A tryptophan on a helix, close to a strand bearing a leucine and a phenylalanine, marked the binding site on the target, an antibiotic biosynthesis monooxygenase from Actinomycetota. The binder was a nanobody, numbered here sequentially along its chain. All structures and effects on binding were computed, and none was tested by experiment.

Target sequence: MDPLYLVAVIKPKAEGAATVREFLDSMIAATRDEDGCEMYDLVVGDDDPSTWLMIEKWSSREHWDAHMVTPHVAKGNEALAGLLREPTELRFYSAK

Starting nanobody: QVQLVETGGGLVQTGGSLRLSCKASGRTSIILTMGWFRQAPGKERDFVAKILWRMGSTTYADSVKGRFTISRDNASNMVYLLMNNLKPEDTAVYYCAASKHFGIGVIEPKDYNYWGQGTQVTVSS

The two are predicted to dock like this:
Amino acid sequence: MDPLYLVAVIKPKAEGAATVREFLDSMIAATRDEDGCEMYDLVVGDDDPSTWLMIEKWSSREHWDAHMVTPHVAKGNEALAGLLREPTELRFYSAK
Amino acid sequence: QVQLVETGGGLVQTGGSLRLSCKASGRTSIILTMGWFRQAPGKERDFVAKILWRMGSTTYADSVKGRFTISRDNASNMVYLLMNNLKPEDTAVYYCAASKHFGIGVIEPKDYNYWGQGTQVTVSS
């Protein structure tokens, strides 16, 4: 199985950032316990601190597909509604 | 690249039904959300419905809620829009769209990366 690499681009509204961070911390803890989660790290852009990235590595696309239908992803999607400047974008990468 | 092709448009009387189809092809594994938009003459593209590709959660514009149903067939990479109880106000070009964005708020044209060519729906009195 080929590993999957992706980045989630998260752009909290200024007034929602603390709430978004709290929900992301909970989601990070739950996600790191999932089968096949090899990396799930929230980072911030030094050049644009208002944009956050979730850096992800999964053992396979199938593991990530299962992640996307978990209750904690669904809860995060609902909790973040209205708190972002734009919907979260996912960008997929392959190892070189 | 993702390519989207709509079919199923046409002329129908008030109260009638149509089912639009959209086939996605190409690099479909990057799709997170599929949606339908419509554009009446002289108007902007308006949101109709969307579906989260993997989770299956749906969202509808208030004007179509209860009359339209979006659905998907993952095996065939198809998205459908079943339109019941059609009204003259539903007359528009309907566009299928695909997005690399995820979440409840994927409801504006700028949130969508790939677009079909559109199919005309005309609802006569």
């Amino acid at each position: 199985m080929d590993p999957l690499y992706l980045v989630a681009v998260i752009k909290p509204k200024a007034e929602g950032a603390a709430t978004v961070r709290e929900f992301l911390d909970s989601m990070i803890a739950a996600t790191r316990d999932e089968d096949g989660c090899e990396m799930y790290d929230l980072v911030v852009g030094d050049d644009d601190p208002s944009t956050w990235l979730m850096i992800e590595k999964w053992s396979s696309r199938e593991h990530w597909d299962a992640h996307m239908v978990t209750p904690h992803v669904a809860k995060g999607n609902e909790a973040l509604a209205g708190l972002l400047r734009e919907p979260t974008e996912l960008r997929f990468y392959s190892a070189k | 690249q993702v390519q989207l092709v709509e079919t199923g448009g046409g002329l129908v009387q008030t109260g009638g039904s149509l089912r639009l189809s959209c086939k996605a092809s190409g690099r479909t594994s990057i799709i997170l959300t599929m949606g339908w938009f419509r554009q009446a003459p002289g108007k902007e593209r308006d949101f109709v419905a969307k579906i989260l590709w993997r989770m299956g959660s749906t969202t509808y514009a208030d004007s179509v809620k209860g009359r339209f149903t979006i659905s998907r067939d993952n095996a065939s990479n198809m998205v459908y829009l079943l339109m019941n109880n059609l009204k003259p106000e539903d007359t528009a070009v309907y566009y299928c769209a695909a997005s690399k964005h995820f979440g409840i708020g994927v409801i504006e044209p700028k949130d969508y990366n790939y677009w079909g060519q559109g199919t005309q729906v005309t609802v006569s009195s």

In the starting model, the nanobody's CDR1 lay against target L90 and F92, while CDR2 met the helices carrying W64 and A74. CDR3 made backbone hydrogen bonds with target T88 and L90 and reached across to N77. This design served as the current lead until a mutant surpassed it.

## V106F

Carrying V106F, the nanobody was predicted to bind far worse than the current lead. The CDR3 valine had rested on target P87, and the mutant could not be placed with confidence. A phenyl ring may have been too bulky there.

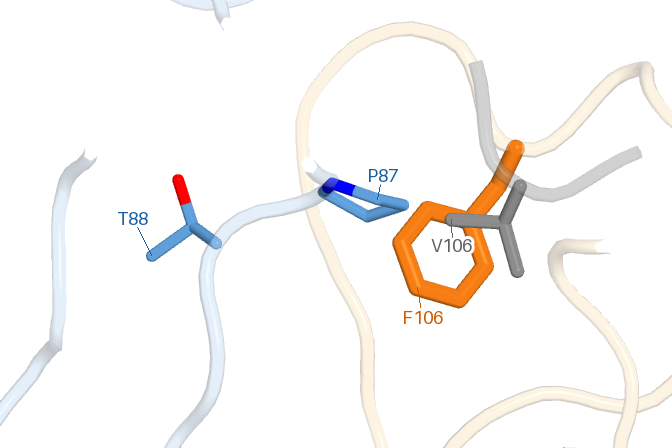
V106F beside target P87 and T88, with the old side chain gray, the new one orange and target residues blue. Each close-up shows one of several predicted models, with close polar atoms joined by dashes; the description keeps to bonds found in a majority of the models.

## F102N

Modelling F102N suggested much poorer binding. The CDR3 phenylalanine had packed against target M68, V73 and N77 while its backbone bonded to T88. No reliable pose emerged with asparagine, probably because a small polar group could not cover this largely nonpolar surface.

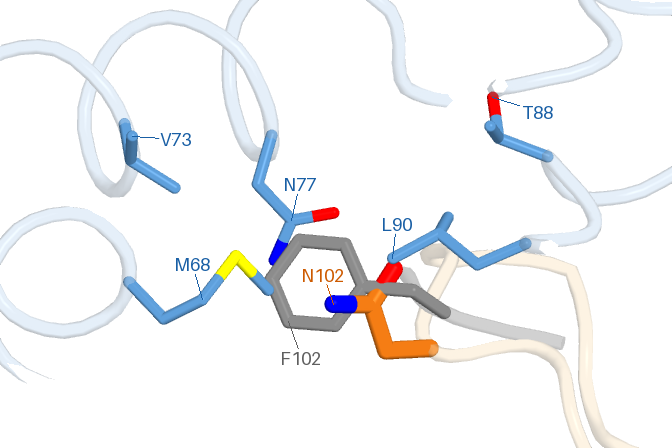
F102N, laid onto the earlier pose, with target M68, V73, N77, T88 and L90.

## S29Y and F102W

Together, S29Y and F102W were highly beneficial to predicted binding. In CDR1, serine had only grazed target R61, whereas tyrosine packed against R61 and F92. The larger ring of W102 kept the phenylalanine's contacts and added target G76. Binder M55 also reached target V69, and binder R54 no longer lay near the like charge of R61. Broader aromatic packing plausibly explained the gain, though neither mutation could be credited alone. The pair became the current lead.

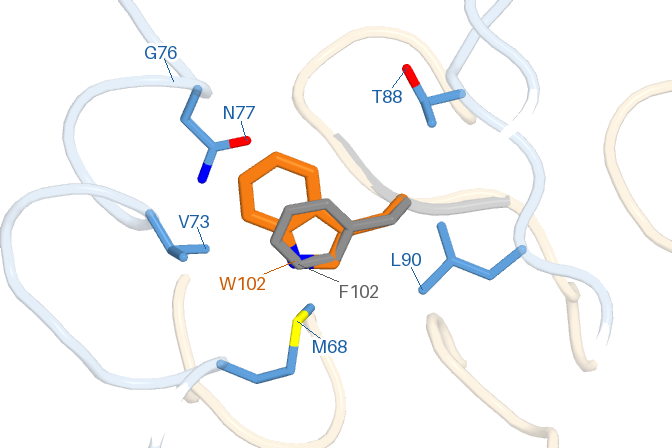
F102W with target M68, V73, G76, N77, T88 and L90.

## Y29V and M55F

With Y29V and M55F, the nanobody was expected to bind far worse. Valine held no steady contact, and CDR2 residue 55 moved from target V69 and A74 to W64, D65 and M68. Binder I30 lost target F92, binder L32 and R54 lost W64, and R54 again approached R61. A new hydrogen bond from binder H101 to target E86 evidently did not offset this rearrangement.

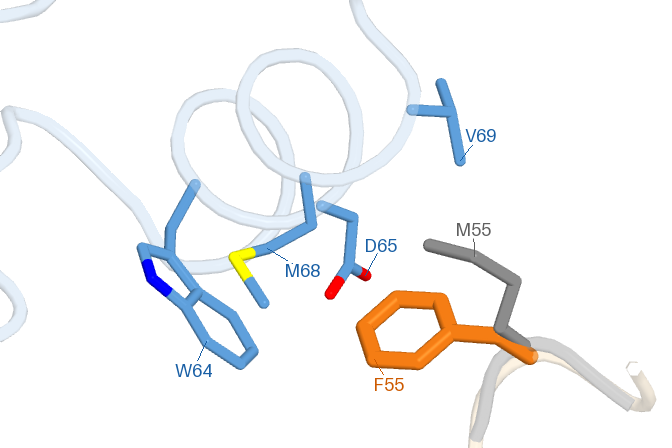
M55F, with the old binder laid onto the new pose, near target W64, D65, M68 and V69.

## I30F and L52F

The model of I30F with L52F pointed to much poorer binding. Residue 30 in CDR1 still touched target F92, and residue 52 in CDR2 went from brushing N77 to packing on it. However, binder L32 lost target W64 and binder W102 lost G76, so one or both rings may have displaced better contacts.

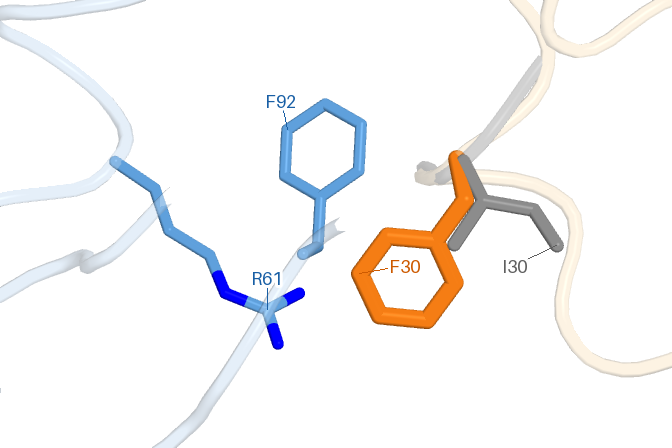
I30F beside target R61 and F92.

## L32K

L32K was computed to be very harmful. The CDR1 leucine had nestled against target W64, L90 and F92, and the lysine mutant had no dependable pose. Burying a charge in this hydrophobic patch would likely be costly.

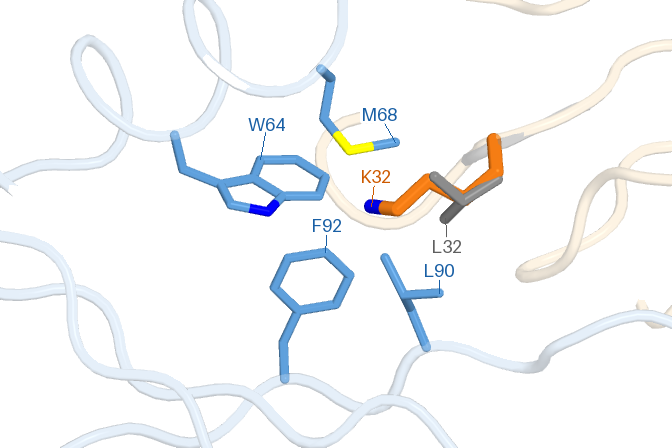
L32K, laid onto the earlier pose, with target W64, M68, L90 and F92.

## H101R

Carrying H101R, the nanobody was predicted to bind better. Histidine in CDR3 had packed along target P87, T88 and E89. Arginine kept that packing, formed salt bridges with E86 and E89, and hydrogen-bonded to the P87 backbone, while binder I104 shifted its packing from target N77 to A81. A long, positive side chain apparently suited this acidic stretch, and the mutation was carried forward.

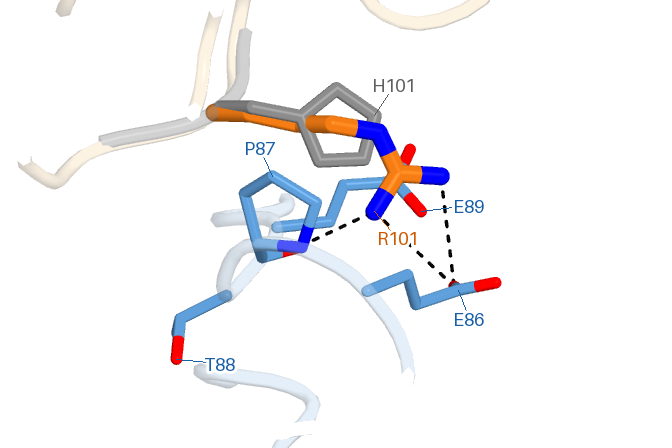
H101R with target E86, P87, T88 and E89.

## L32Y

Modelling L32Y suggested much weaker binding. Leucine's fit against target W64, L90 and F92 gave way to an uncertain pose. Tyrosine is uncharged, so its bulk or polar hydroxyl may have been the difficulty.

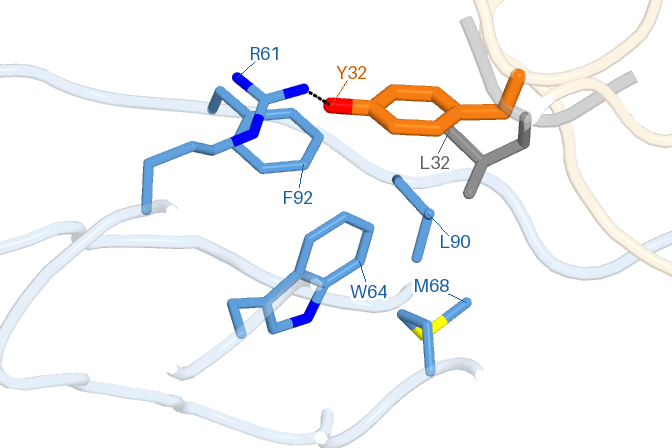
L32Y with target R61, W64, M68, L90 and F92.

## M55I and R101S

For predicted binding, M55I with R101S was strongly detrimental. Methionine had packed on target A74, but isoleucine only skimmed M68 and V69. Serine retained P87 while giving up arginine's salt bridges, hydrogen bond and other packing, although binder I104 regained target N77. Losing the charge pairing probably mattered, but the two effects could not be separated.

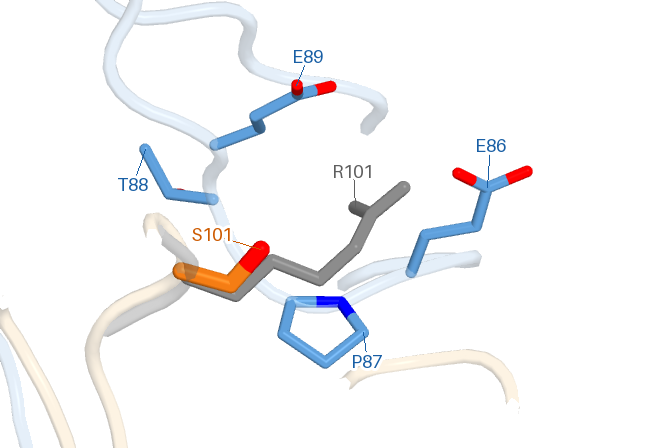
R101S with target E86, P87, T88 and E89.

## D111Y

With D111Y, the nanobody was expected to bind better. The CDR3 aspartate had touched target P87, and tyrosine covered E86 as well. Aromatic rings pack well on proline, and removing a negative charge near a glutamate may also have helped. This mutant became the current lead.

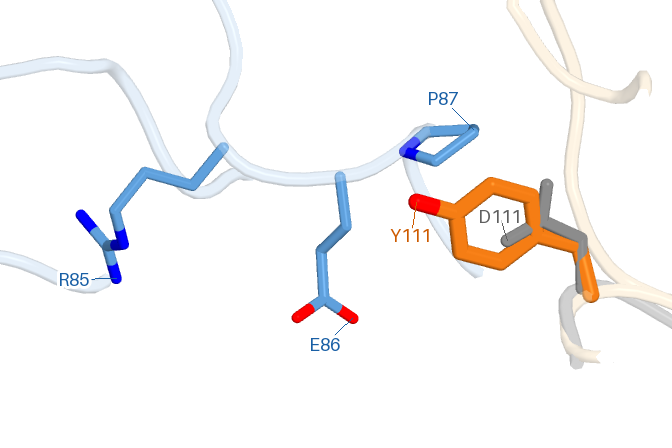
D111Y with target R85, E86 and P87.

## L52N

The model of L52N indicated poorer binding. Leucine had only brushed target N77, and asparagine made no lasting contact. So small a change did not readily explain the outcome.

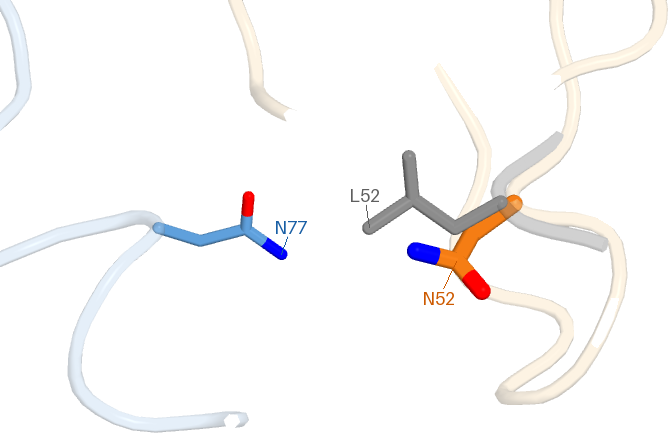
L52N near target N77.

## K100Y

K100Y was predicted to be harmful. In CDR3, tyrosine preserved the backbone hydrogen bond to target L90 but replaced lysine's salt bridge to E89 with simple packing. The ion pair was apparently worth more.

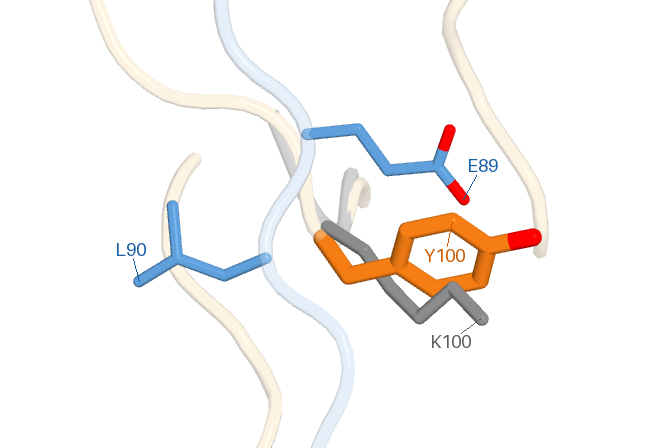
K100Y with target E89 and L90.

## L32E

Carrying L32E, the nanobody was computed to bind far worse. Glutamate still touched target W64 and L90, but both it and binder Y29 lost F92. Y29 gained a hydrogen bond involving backbone with target R61, while binder R54 drew near that like charge. As with lysine, the hydrophobic patch seemed to tolerate a charge poorly.

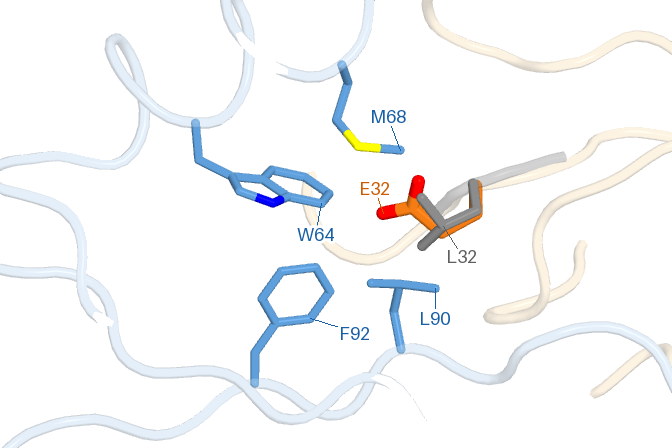
L32E with target W64, M68, L90 and F92.

## G105M

Modelling G105M suggested essentially unchanged binding. Glycine and methionine alike made only glancing contact with target P87, so the added CDR3 side chain seemed to find little to grip. It was not retained.

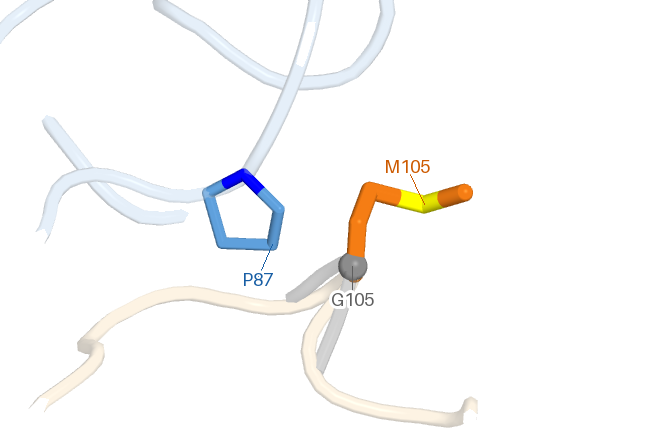
G105M near target P87.

## I104Q

For predicted binding, I104Q was inconsequential. Glutamine kept the backbone hydrogen bond to target N77 and traded packing on A81 for packing on N77 and new hydrogen bonds to E78 and the N77 backbone. Binder M55 meanwhile lost target V73. The new bonds may merely have replaced bonds to water, and the current lead kept its isoleucine.

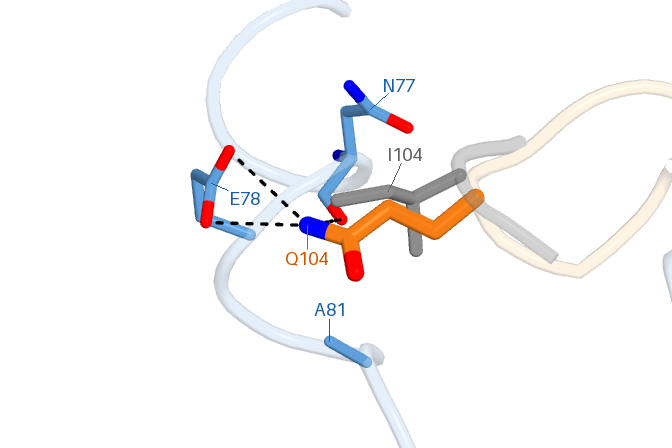
I104Q with target N77, E78 and A81.

## L32H and K100R

With L32H and K100R, the nanobody was expected to bind worse. Histidine kept leucine's contacts with target W64, L90 and F92, but binder I30 lost F92. Arginine kept the backbone bond to target L90 yet, despite its charge, lacked the E89 salt bridge. Either that loss or a more polar residue 32 could have been responsible.

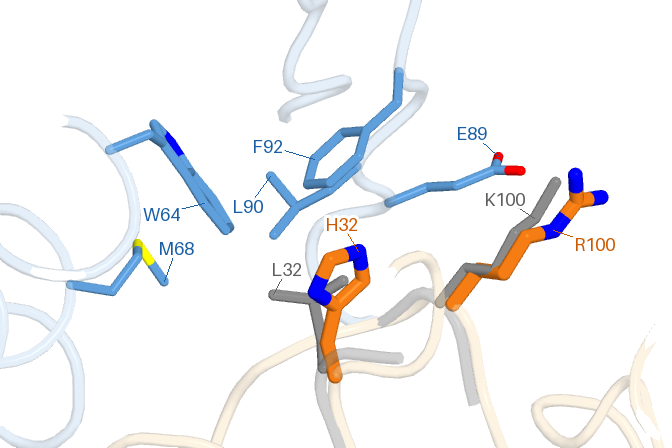
L32H and K100R with target W64, M68, E89, L90 and F92.

## The final design

The best design combined S29Y, H101R, F102W and D111Y. It had a confidently modelled interface and was predicted to bind far better than the starting nanobody.

Final sequence: QVQLVETGGGLVQTGGSLRLSCKASGRTYIILTMGWFRQAPGKERDFVAKILWRMGSTTYADSVKGRFTISRDNASNMVYLLMNNLKPEDTAVYYCAASKRWGIGVIEPKYYNYWGQGTQVTVSS

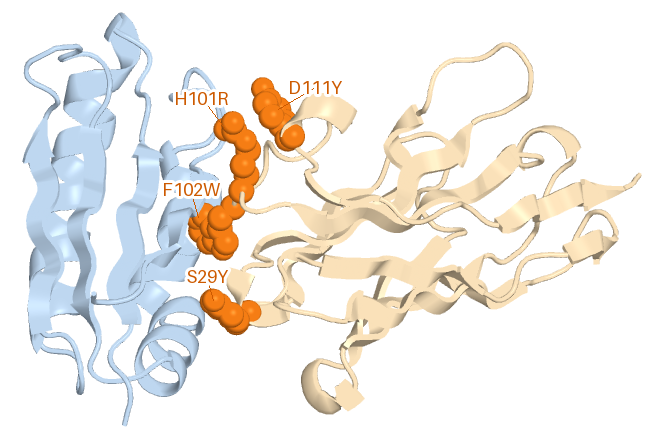
The final complex, with the target pale blue, the binder pale orange and side chains that differ from the start as orange spheres.

## What the target wanted

The predictions favored nonpolar packing alongside well-placed positive charge. Target W64, L90 and F92 were best served by leucine at binder position 32, flanked by I30 and Y29. The surface around target M68, V73 and N77 called for a large aromatic at 102. The acidic E86 and E89 favored arginine at 101 and lysine at 100, beside the backbone bonds to T88 and L90, while tyrosine at 111 covered E86 and P87. In CDR2, R54 paired with target D65, and M55 lay on V73 and A74.

The models argued against charged or aromatic residues at 32, a small polar residue at 102, a bulky ring at 106, asparagine at 52 and any loss of the salt bridges. Phenylalanines at 30 and 52 and replacements of M55 fared badly, though only in combinations. The changes tried at 104 and 105 made little predicted difference.